Scientist: The target is a PadR family transcriptional regulator from an Acidobacteriota bacterium, and the design is a 66-residue minibinder.

Target sequence: MTEPYLGEFEQTVLLAILRVGDDAYAIPILDQIHEHTGRRVARGALYTALDRLEAKGCLRSRVGEPLAERGGRARRYYTVTPGALRALKQARASLLRLWRGLEARLDSKS

Starting binder: PYSYEAIIADAKEAAADFLRREGVEVSDEVVREFFRRFIDFLERGGDDVTADEAREEMRRIARALR

Predicted complex (target, then binder):
């Protein structure tokens, strides 16, 4: 089984969705990205990435309950698919194998 | 740095992919105009814009750019 290729920003978005959990919509996703990476991401960039990730089968989405405070408009919530989760785990594992034994060399630069 | 420029490049590719799926002939100019219109929409809508409303606007812009 071939996992989908994930660019750096796509991985960042998926990880942010996982950190938000069950209620992942655009605003808390942006907050997680800013909080943990320091990157400012425009909503337009996020929405186009979400569309691409869903088209690639990396996300599923659902429409949540309408909220009276939003005039009855509902939010779309996103969930990382099992295939995307496996791709993320494999990418992490590969990087960790490359990092193995190198941390002492990196610490000696000072 | 992996920062702002990488995010912009990925966003441009994602928009290009969307526009191609909607039958739009893609160029740098078309992608730039898509984002100009989409960002204007998101700014007028504020935090209240839903993902469904955003997706519908993306489609509306794509139809206009055909």
């Amino acid at each position: 089984m071939t996992e989908p290729y994930l660019g750096e920003f796509e991985q960042t978005v998926l990880l942010a969705i996982l950190r938000v959990g069950d209620d992942a919509y655009a605003i808390p996703i942006l907050d997680q990205i800013h909080e943990h990476t320091g990157r400012r991401v425009a909503r337009g960039a996020l929405y186009t990435a979400l569309d691409r990730l869903e088209a690639k089968g990396c996300l599923r989405s659902r429409v949540g309950e309408p909220l009276a405070e939003r005039g009855g408009r509902a939010r779309r919530y996103y969930t990382v698919t099992p295939g995307a989760l496996r791709a993320l785990k494999q990418a992490r594992a590969s990087l960790l194998r490359l990092w193995r034994g190198l941390e002492a060399r990196l610490d000696s630069k000072s | 740095p992996y920062s702002y420029e990488a995010i912009i490049a990925d966003a441009k590719e994602a928009a290009a992919d969307f526009l191609r799926r909607e039958g739009v002939e893609v160029s740098d100019e078309v992608v730039r105009e898509f984002f100009r219109r989409f960002i204007d929409f998101l700014e007028r809508g504020g935090d209240d814009v839903t993902a469904d409303e955003a997706r519908e606007e993306m489609r509306r812009i794509a139809r206009a750019l055909r």

Which site are we looking at?

Colleague: A mostly helical surface that includes target F9 and the stretch from R43 to A55, with loop and strand residues such as R73, R76 and Y78 nearby. The starting binder has no reliable placement on the target. All structures here are computed, so every effect on binding is a prediction, not a measurement.

Scientist: Call the best design so far the template. If a mutant differs from it only by S3N, how does its affinity compare?

Colleague: Predicted affinity is higher, and this becomes the template. The binder now takes a credible pose, but N3, in its opening loop, makes no lasting contact with the target, so the contacts don't explain the gain.

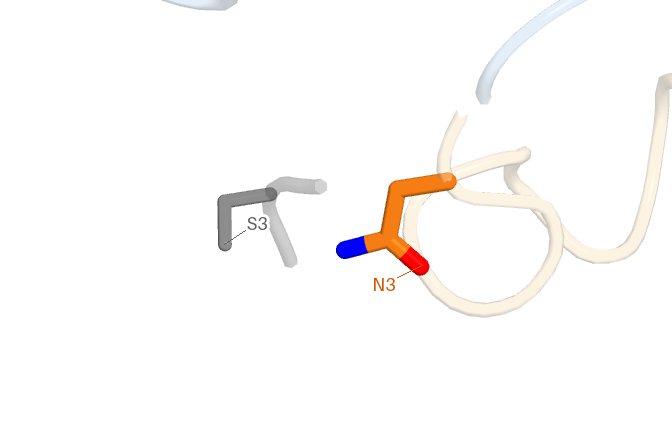
S3N, with the old binder laid onto the new pose and no target residue near enough to draw; close-ups show old side chains gray, new ones orange and target residues blue. Each close-up shows one of several predicted models, with close polar atoms joined by dashes; a bond that most other predictions lack is treated as absent in the text.

Scientist: Does the mutant with D10I, A15Q and L42E lose or gain affinity?

Colleague: It is predicted to lose a great deal, and its placement becomes uncertain. In the template, binder D10 in helix 1 hydrogen-bonds to the backbone of target F9, binder A15 grazes target T48, and binder L42 in helix 2 rests against target R43 and Y47. Removing a hydrogen-bonding group, enlarging a small residue and charging a hydrophobic contact could each hurt.

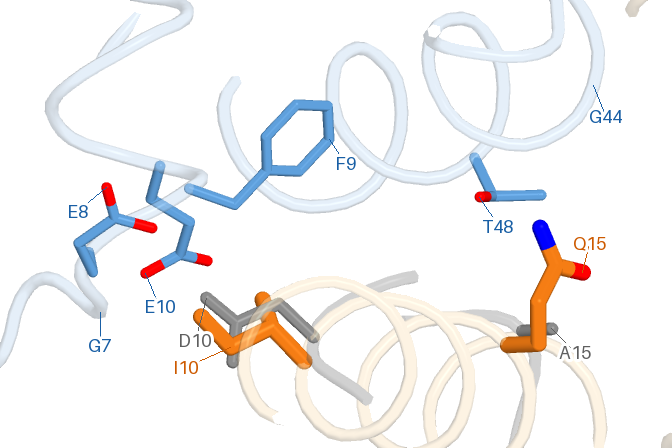
D10I and A15Q laid onto the earlier pose, near target F9, E10, G44 and T48.

Scientist: Does F38Q make this a better binder?

Colleague: No, a worse one by prediction. Binder F38, in helix 2, lies against target G44 and Y47, while glutamine keeps only the glycine contact. Packing on target F9, A45 and T48 is also lost elsewhere, suggesting that the aromatic ring helps seat the whole binder.

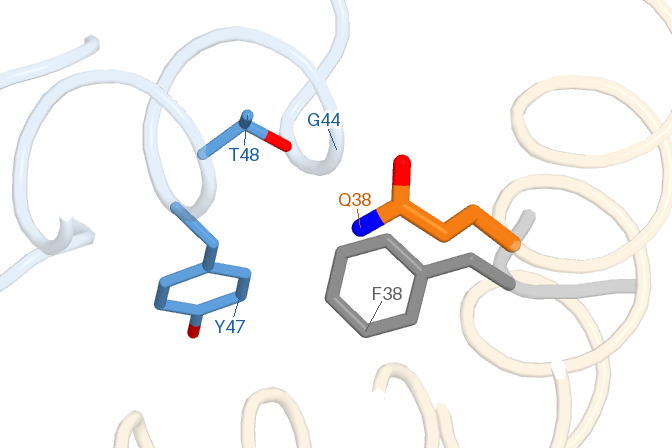
F38Q beside target G44, Y47 and T48.

Scientist: Is F18N deleterious to binding?

Colleague: Yes, severely so in the prediction, with no dependable pose. Binder F18, in helix 1, only brushes target D51, which hardly accounts for that. The ring may instead support the binder's own fold, as a small polar asparagine could not.

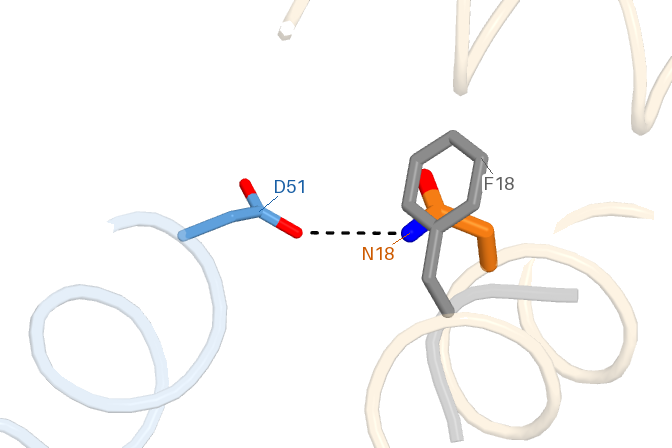
F18N beside target D51.

Scientist: If the template acquires I8Y and A51P, which way does binding move?

Colleague: Downward, as modelled, and the pose becomes unreliable. Binder I8, in the opening loop, normally meets target F9, and binder A51, in helix 3, meets target R76 and Y78. Tyrosine may be too bulky, or proline may constrain the backbone, but their effects can't be separated.

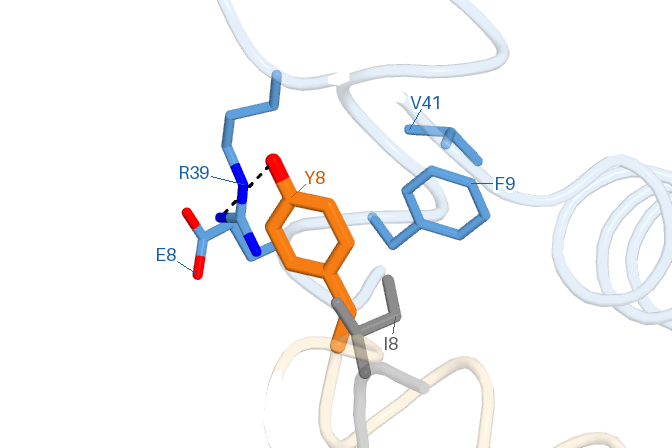
I8Y near target E8, F9, R39 and V41.

Scientist: Does A54L leave the target more firmly bound?

Colleague: No, it is expected to be far less firmly bound. Binder A54, in helix 3, sits against target Y47, and with leucine no convincing pose emerges. The space probably fits a methyl group and little more.

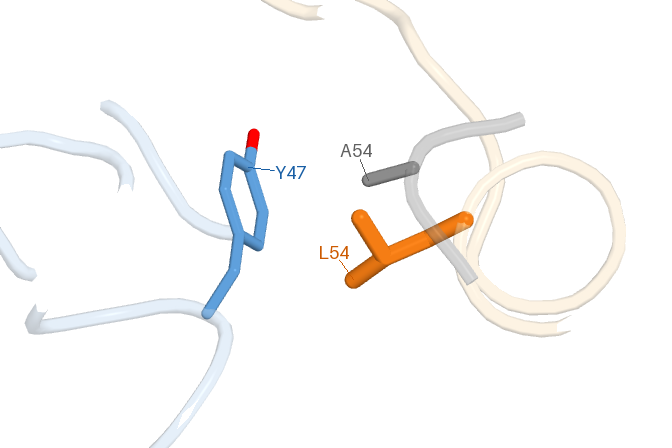
A54L beside target Y47.

Scientist: Imagine only L42K is changed. How does affinity compare?

Colleague: Computed affinity is much lower. Binder L42 packs against target R43 and Y47 and hydrogen-bonds to that arginine through its backbone, whereas the lysine mutant has no settled placement. The earlier mutant with glutamate here also fares badly, consistent with a need for a hydrophobic side chain.

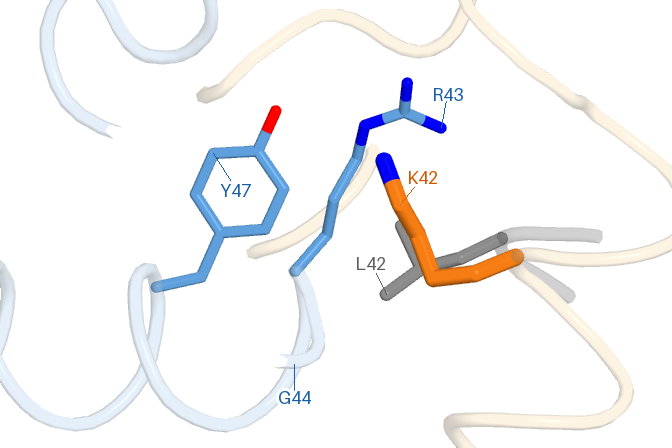
L42K beside target R43, G44 and Y47.

Scientist: Do I8P and R21L make it a better binder?

Colleague: Yes, a much better one by prediction, and both enter the template. Binder P8 keeps the contact with target F9, while L21, in helix 1, gives up a salt bridge to target D51. Binder D10 gains a hydrogen bond to the backbone of target E10, though this brings like charges close, and some contacts with target Y47 and T48 disappear. Proline may steady the entry to helix 1, but neither substitution is tested alone.

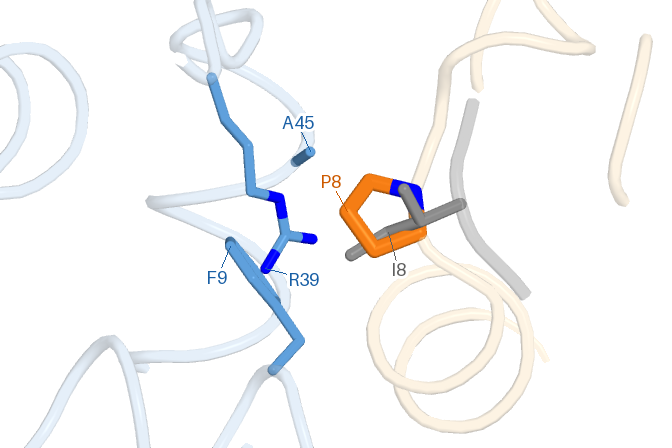
I8P near target F9, R39 and A45.

Scientist: Are I7L, L21R and D28E together deleterious?

Colleague: No, they are predicted to be advantageous, and all three carry forward. Restoring binder R21 restores the salt bridge to target D51. In the opening loop, L7 skims target A42 as well as A45, while position 28, in helix 2, stays out of contact. Binder A11, A15 and F34 all gain contacts with target T48, so the benefit may come from closer seating overall.

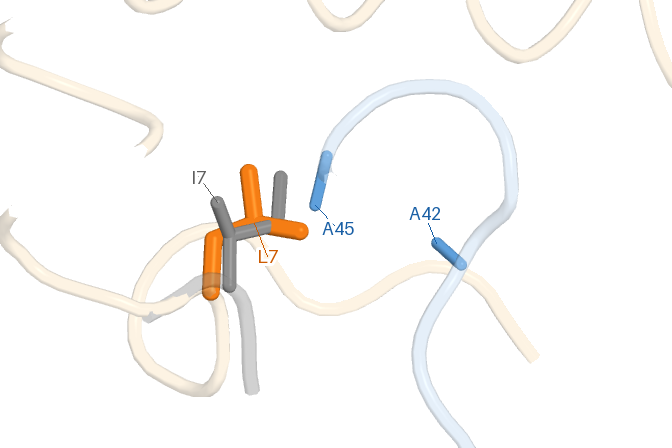
I7L beside target A42 and A45.

Scientist: Suppose it acquires P8Y, V49L and A51D. Where does binding go?

Colleague: Sharply downward, as modelled. Binder Y8 keeps target F9 but trades target A45 for R39, and L49, in the loop before helix 3, still makes only glancing contacts. Binder D51 hydrogen-bonds to target Y47 and Y78 in place of packing on target R76, and binder M58 loses target D51. The new bonds may not repay the cost of burying a charge or adding bulk.

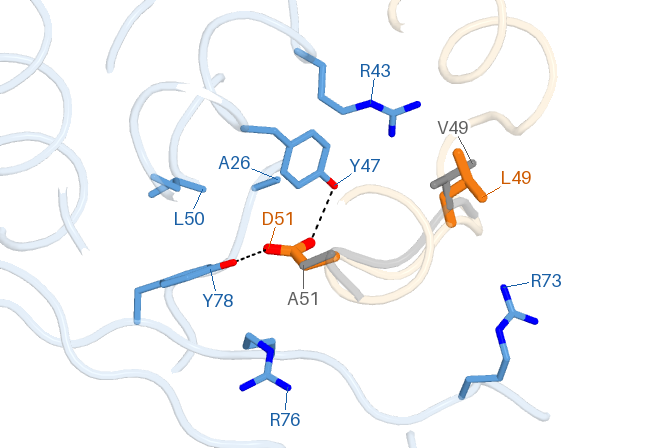
A51D and V49L near target R43, Y47, R73, R76 and Y78.

Scientist: Do G46E, A51V and R55H hold the target more firmly?

Colleague: No, less firmly in the prediction. Binder V51 reaches more target residues, but loop position 46 loses its backbone hydrogen bond to target R43. In helix 3, binder H55 still touches the target but lacks arginine's salt bridges to target D51 and E54. Those polar losses plausibly outweigh the added packing.

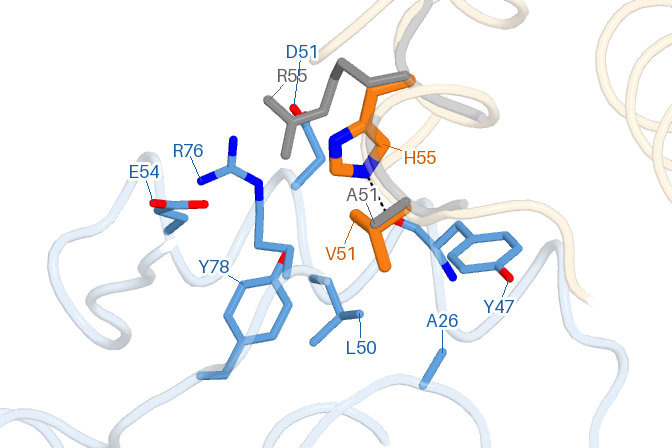
A51V and R55H near target Y47, D51, E54, R76 and Y78.

Scientist: How does a version differing only by V49W compare?

Colleague: Its predicted affinity is far lower. Binder V49 lightly touches target R43 and Y47, while W49 makes a backbone hydrogen bond to that tyrosine and binder A51 gains target Y78. These contacts don't explain the drop, though the loop may accommodate a large side chain poorly.

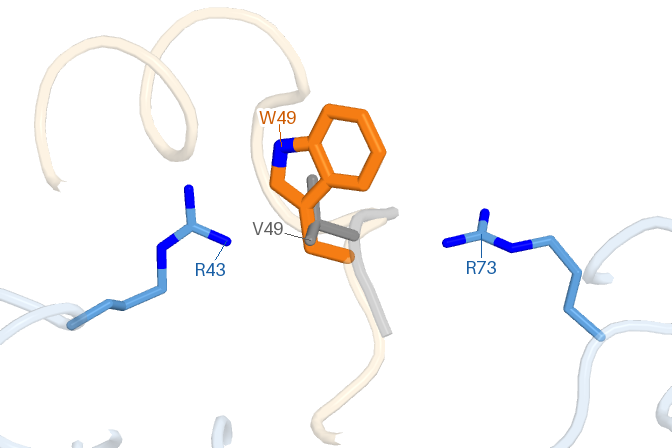
V49W near target R43 and R73.

Scientist: Does the mutant with E13A and T50W gain or lose affinity?

Colleague: It is expected to lose affinity. Binder position 13, in helix 1, grazes target R52 either way. Binder loop residue T50 rests on target R73, and tryptophan extends this to target L67, A74 and R75, while binder D48 gains a salt bridge to target R75. The interface grows, so the contacts leave the loss unexplained.

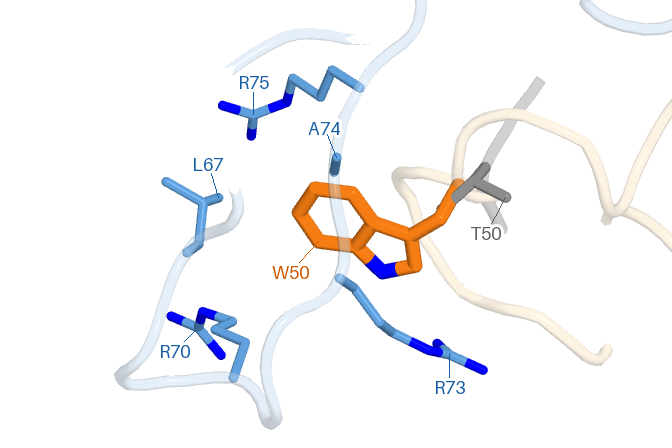
T50W near target L67, R73, A74 and R75.

Scientist: Does F35L improve the binder?

Colleague: No, it is predicted to bind much worse. Binder F35, in helix 2, presses on target T48, which leucine scarcely reaches. Binder F34 loses that threonine too, although F38 picks it up. Hydrophobicity alone seems insufficient without the ring's size and shape.

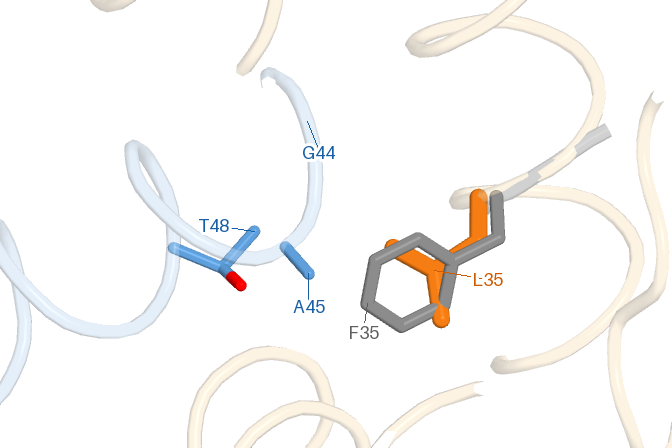
F35L beside target G44, A45 and T48.

Scientist: Is the pair L7V and V49Y deleterious?

Colleague: Yes, strongly, as computed. Binder V7 no longer reaches target A42, Y49 only brushes target Y47 and R73, and binder A11, A15 and F34 lose their contacts with target T48. Either substitution could contribute, though the result fits the poor showing of other large residues at position 49.

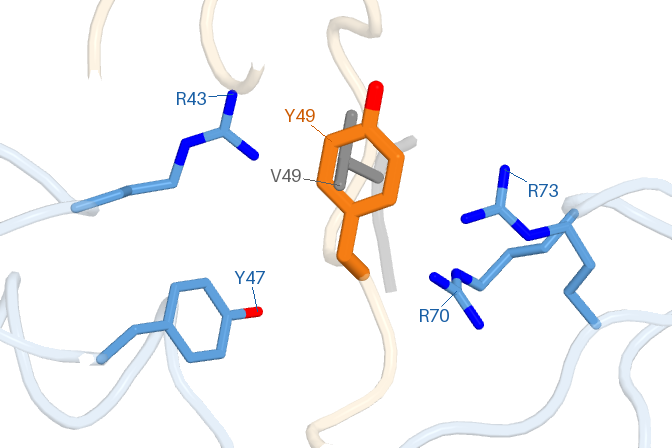
V49Y near target R43, Y47, R70 and R73.

Scientist: With I39A, which direction does binding move?

Colleague: Probably nowhere. The prediction is about flat, so the template stays. Binder I39, in helix 2, just skims target A42 and G44, and alanine gives up these apparently dispensable contacts.

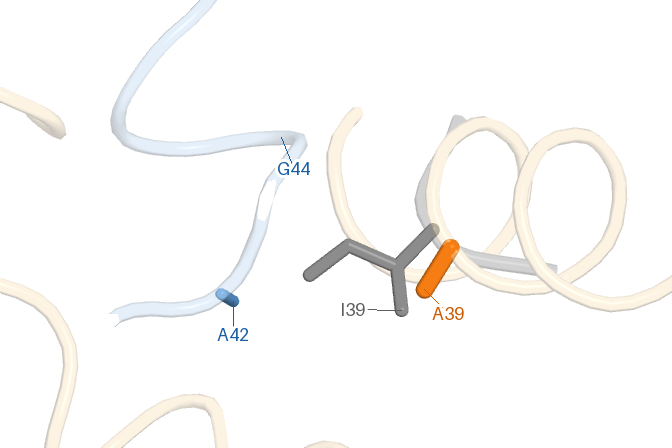
I39A near target A42 and G44.

Scientist: Do D17E, I39M and R55N leave the target bound more firmly?

Colleague: No, modelled binding is weaker. Binder E17, in helix 1, keeps the salt bridge to target R52, and binder M39 packs more fully on target A42 and G44. Binder N55, however, loses the bridges to target D51 and E54. That is the likeliest cause, though it isn't isolated.

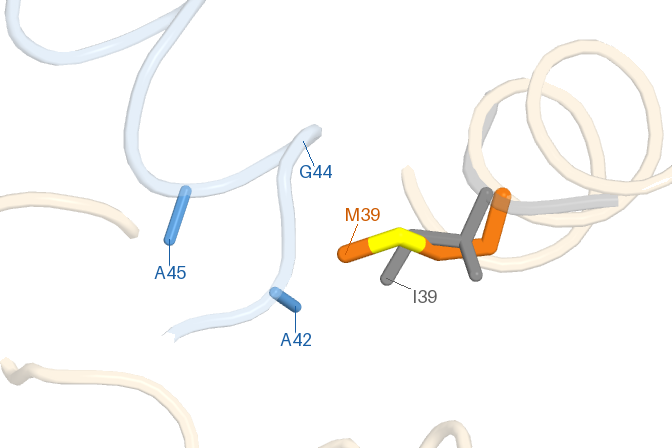
I39M beside target A42, G44 and A45.

Scientist: How does affinity compare with only G45N changed?

Colleague: Predicted affinity is comparable, and the template stays. Neither residue at this position, at the end of helix 2, holds a target contact. Binder D48 gains a salt bridge to target R73, and binder V49 a backbone hydrogen bond to target Y47, with no evident benefit.

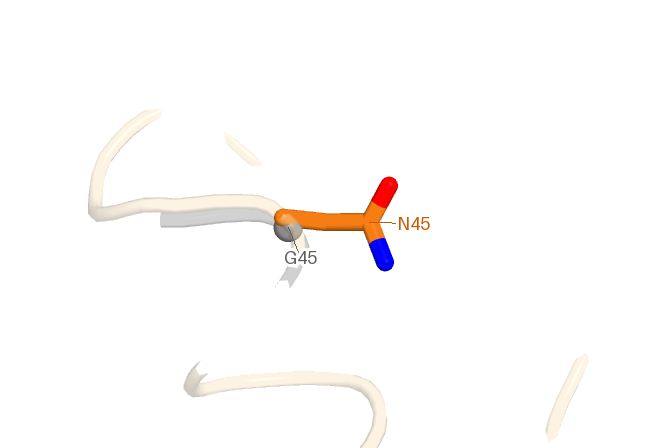
G45N, with no target residue near enough to draw.

Scientist: Which design is best overall?

Colleague: The one carrying S3N, I7L, I8P and D28E, with R21 as it began. It is predicted to bind far better than the start, with a confidently modelled interface.

Final binder: PYNYEALPADAKEAAADFLRREGVEVSEEVVREFFRRFIDFLERGGDDVTADEAREEMRRIARALR

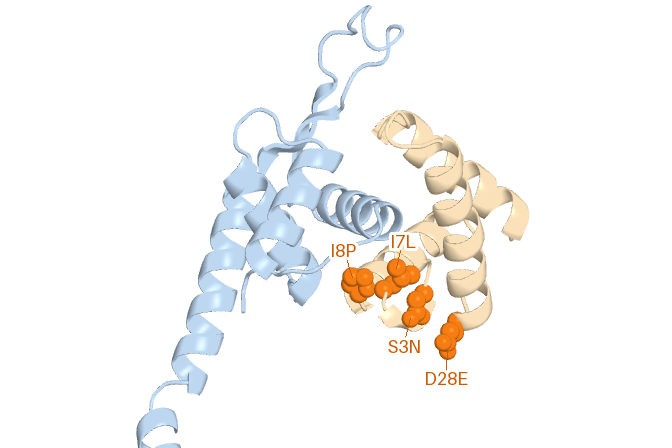
The final complex, with the target pale blue, the binder pale orange and side chains that differ from the start as orange spheres.

Scientist: So what does this target want from a binder?

Colleague: The predictions favor a closely fitted hydrophobic center over target R43, G44, Y47 and T48. On the binder, that means phenylalanines at 35 and 38, leucine at 42 and a small alanine at 54, each supported by a single substitution. They also favor keeping binder F18 and V49 despite their light contacts.

Around that center, the favored design has binder P8 against target F9 and binder D10 bonding to the nearby target backbone. Its charges pair up, with binder D17 facing target R52, binder R21 facing target D51, and binder R55 facing target D51 and E54. This evidence is less direct, because those positions change only in combination.

Binder positions 39 and 45 tolerate alanine and asparagine, respectively. The predictions disfavor polar or charged side chains in the center, extra bulk at 49 or 54, and probably the loss of R55. More contacts alone do not mean better predicted binding.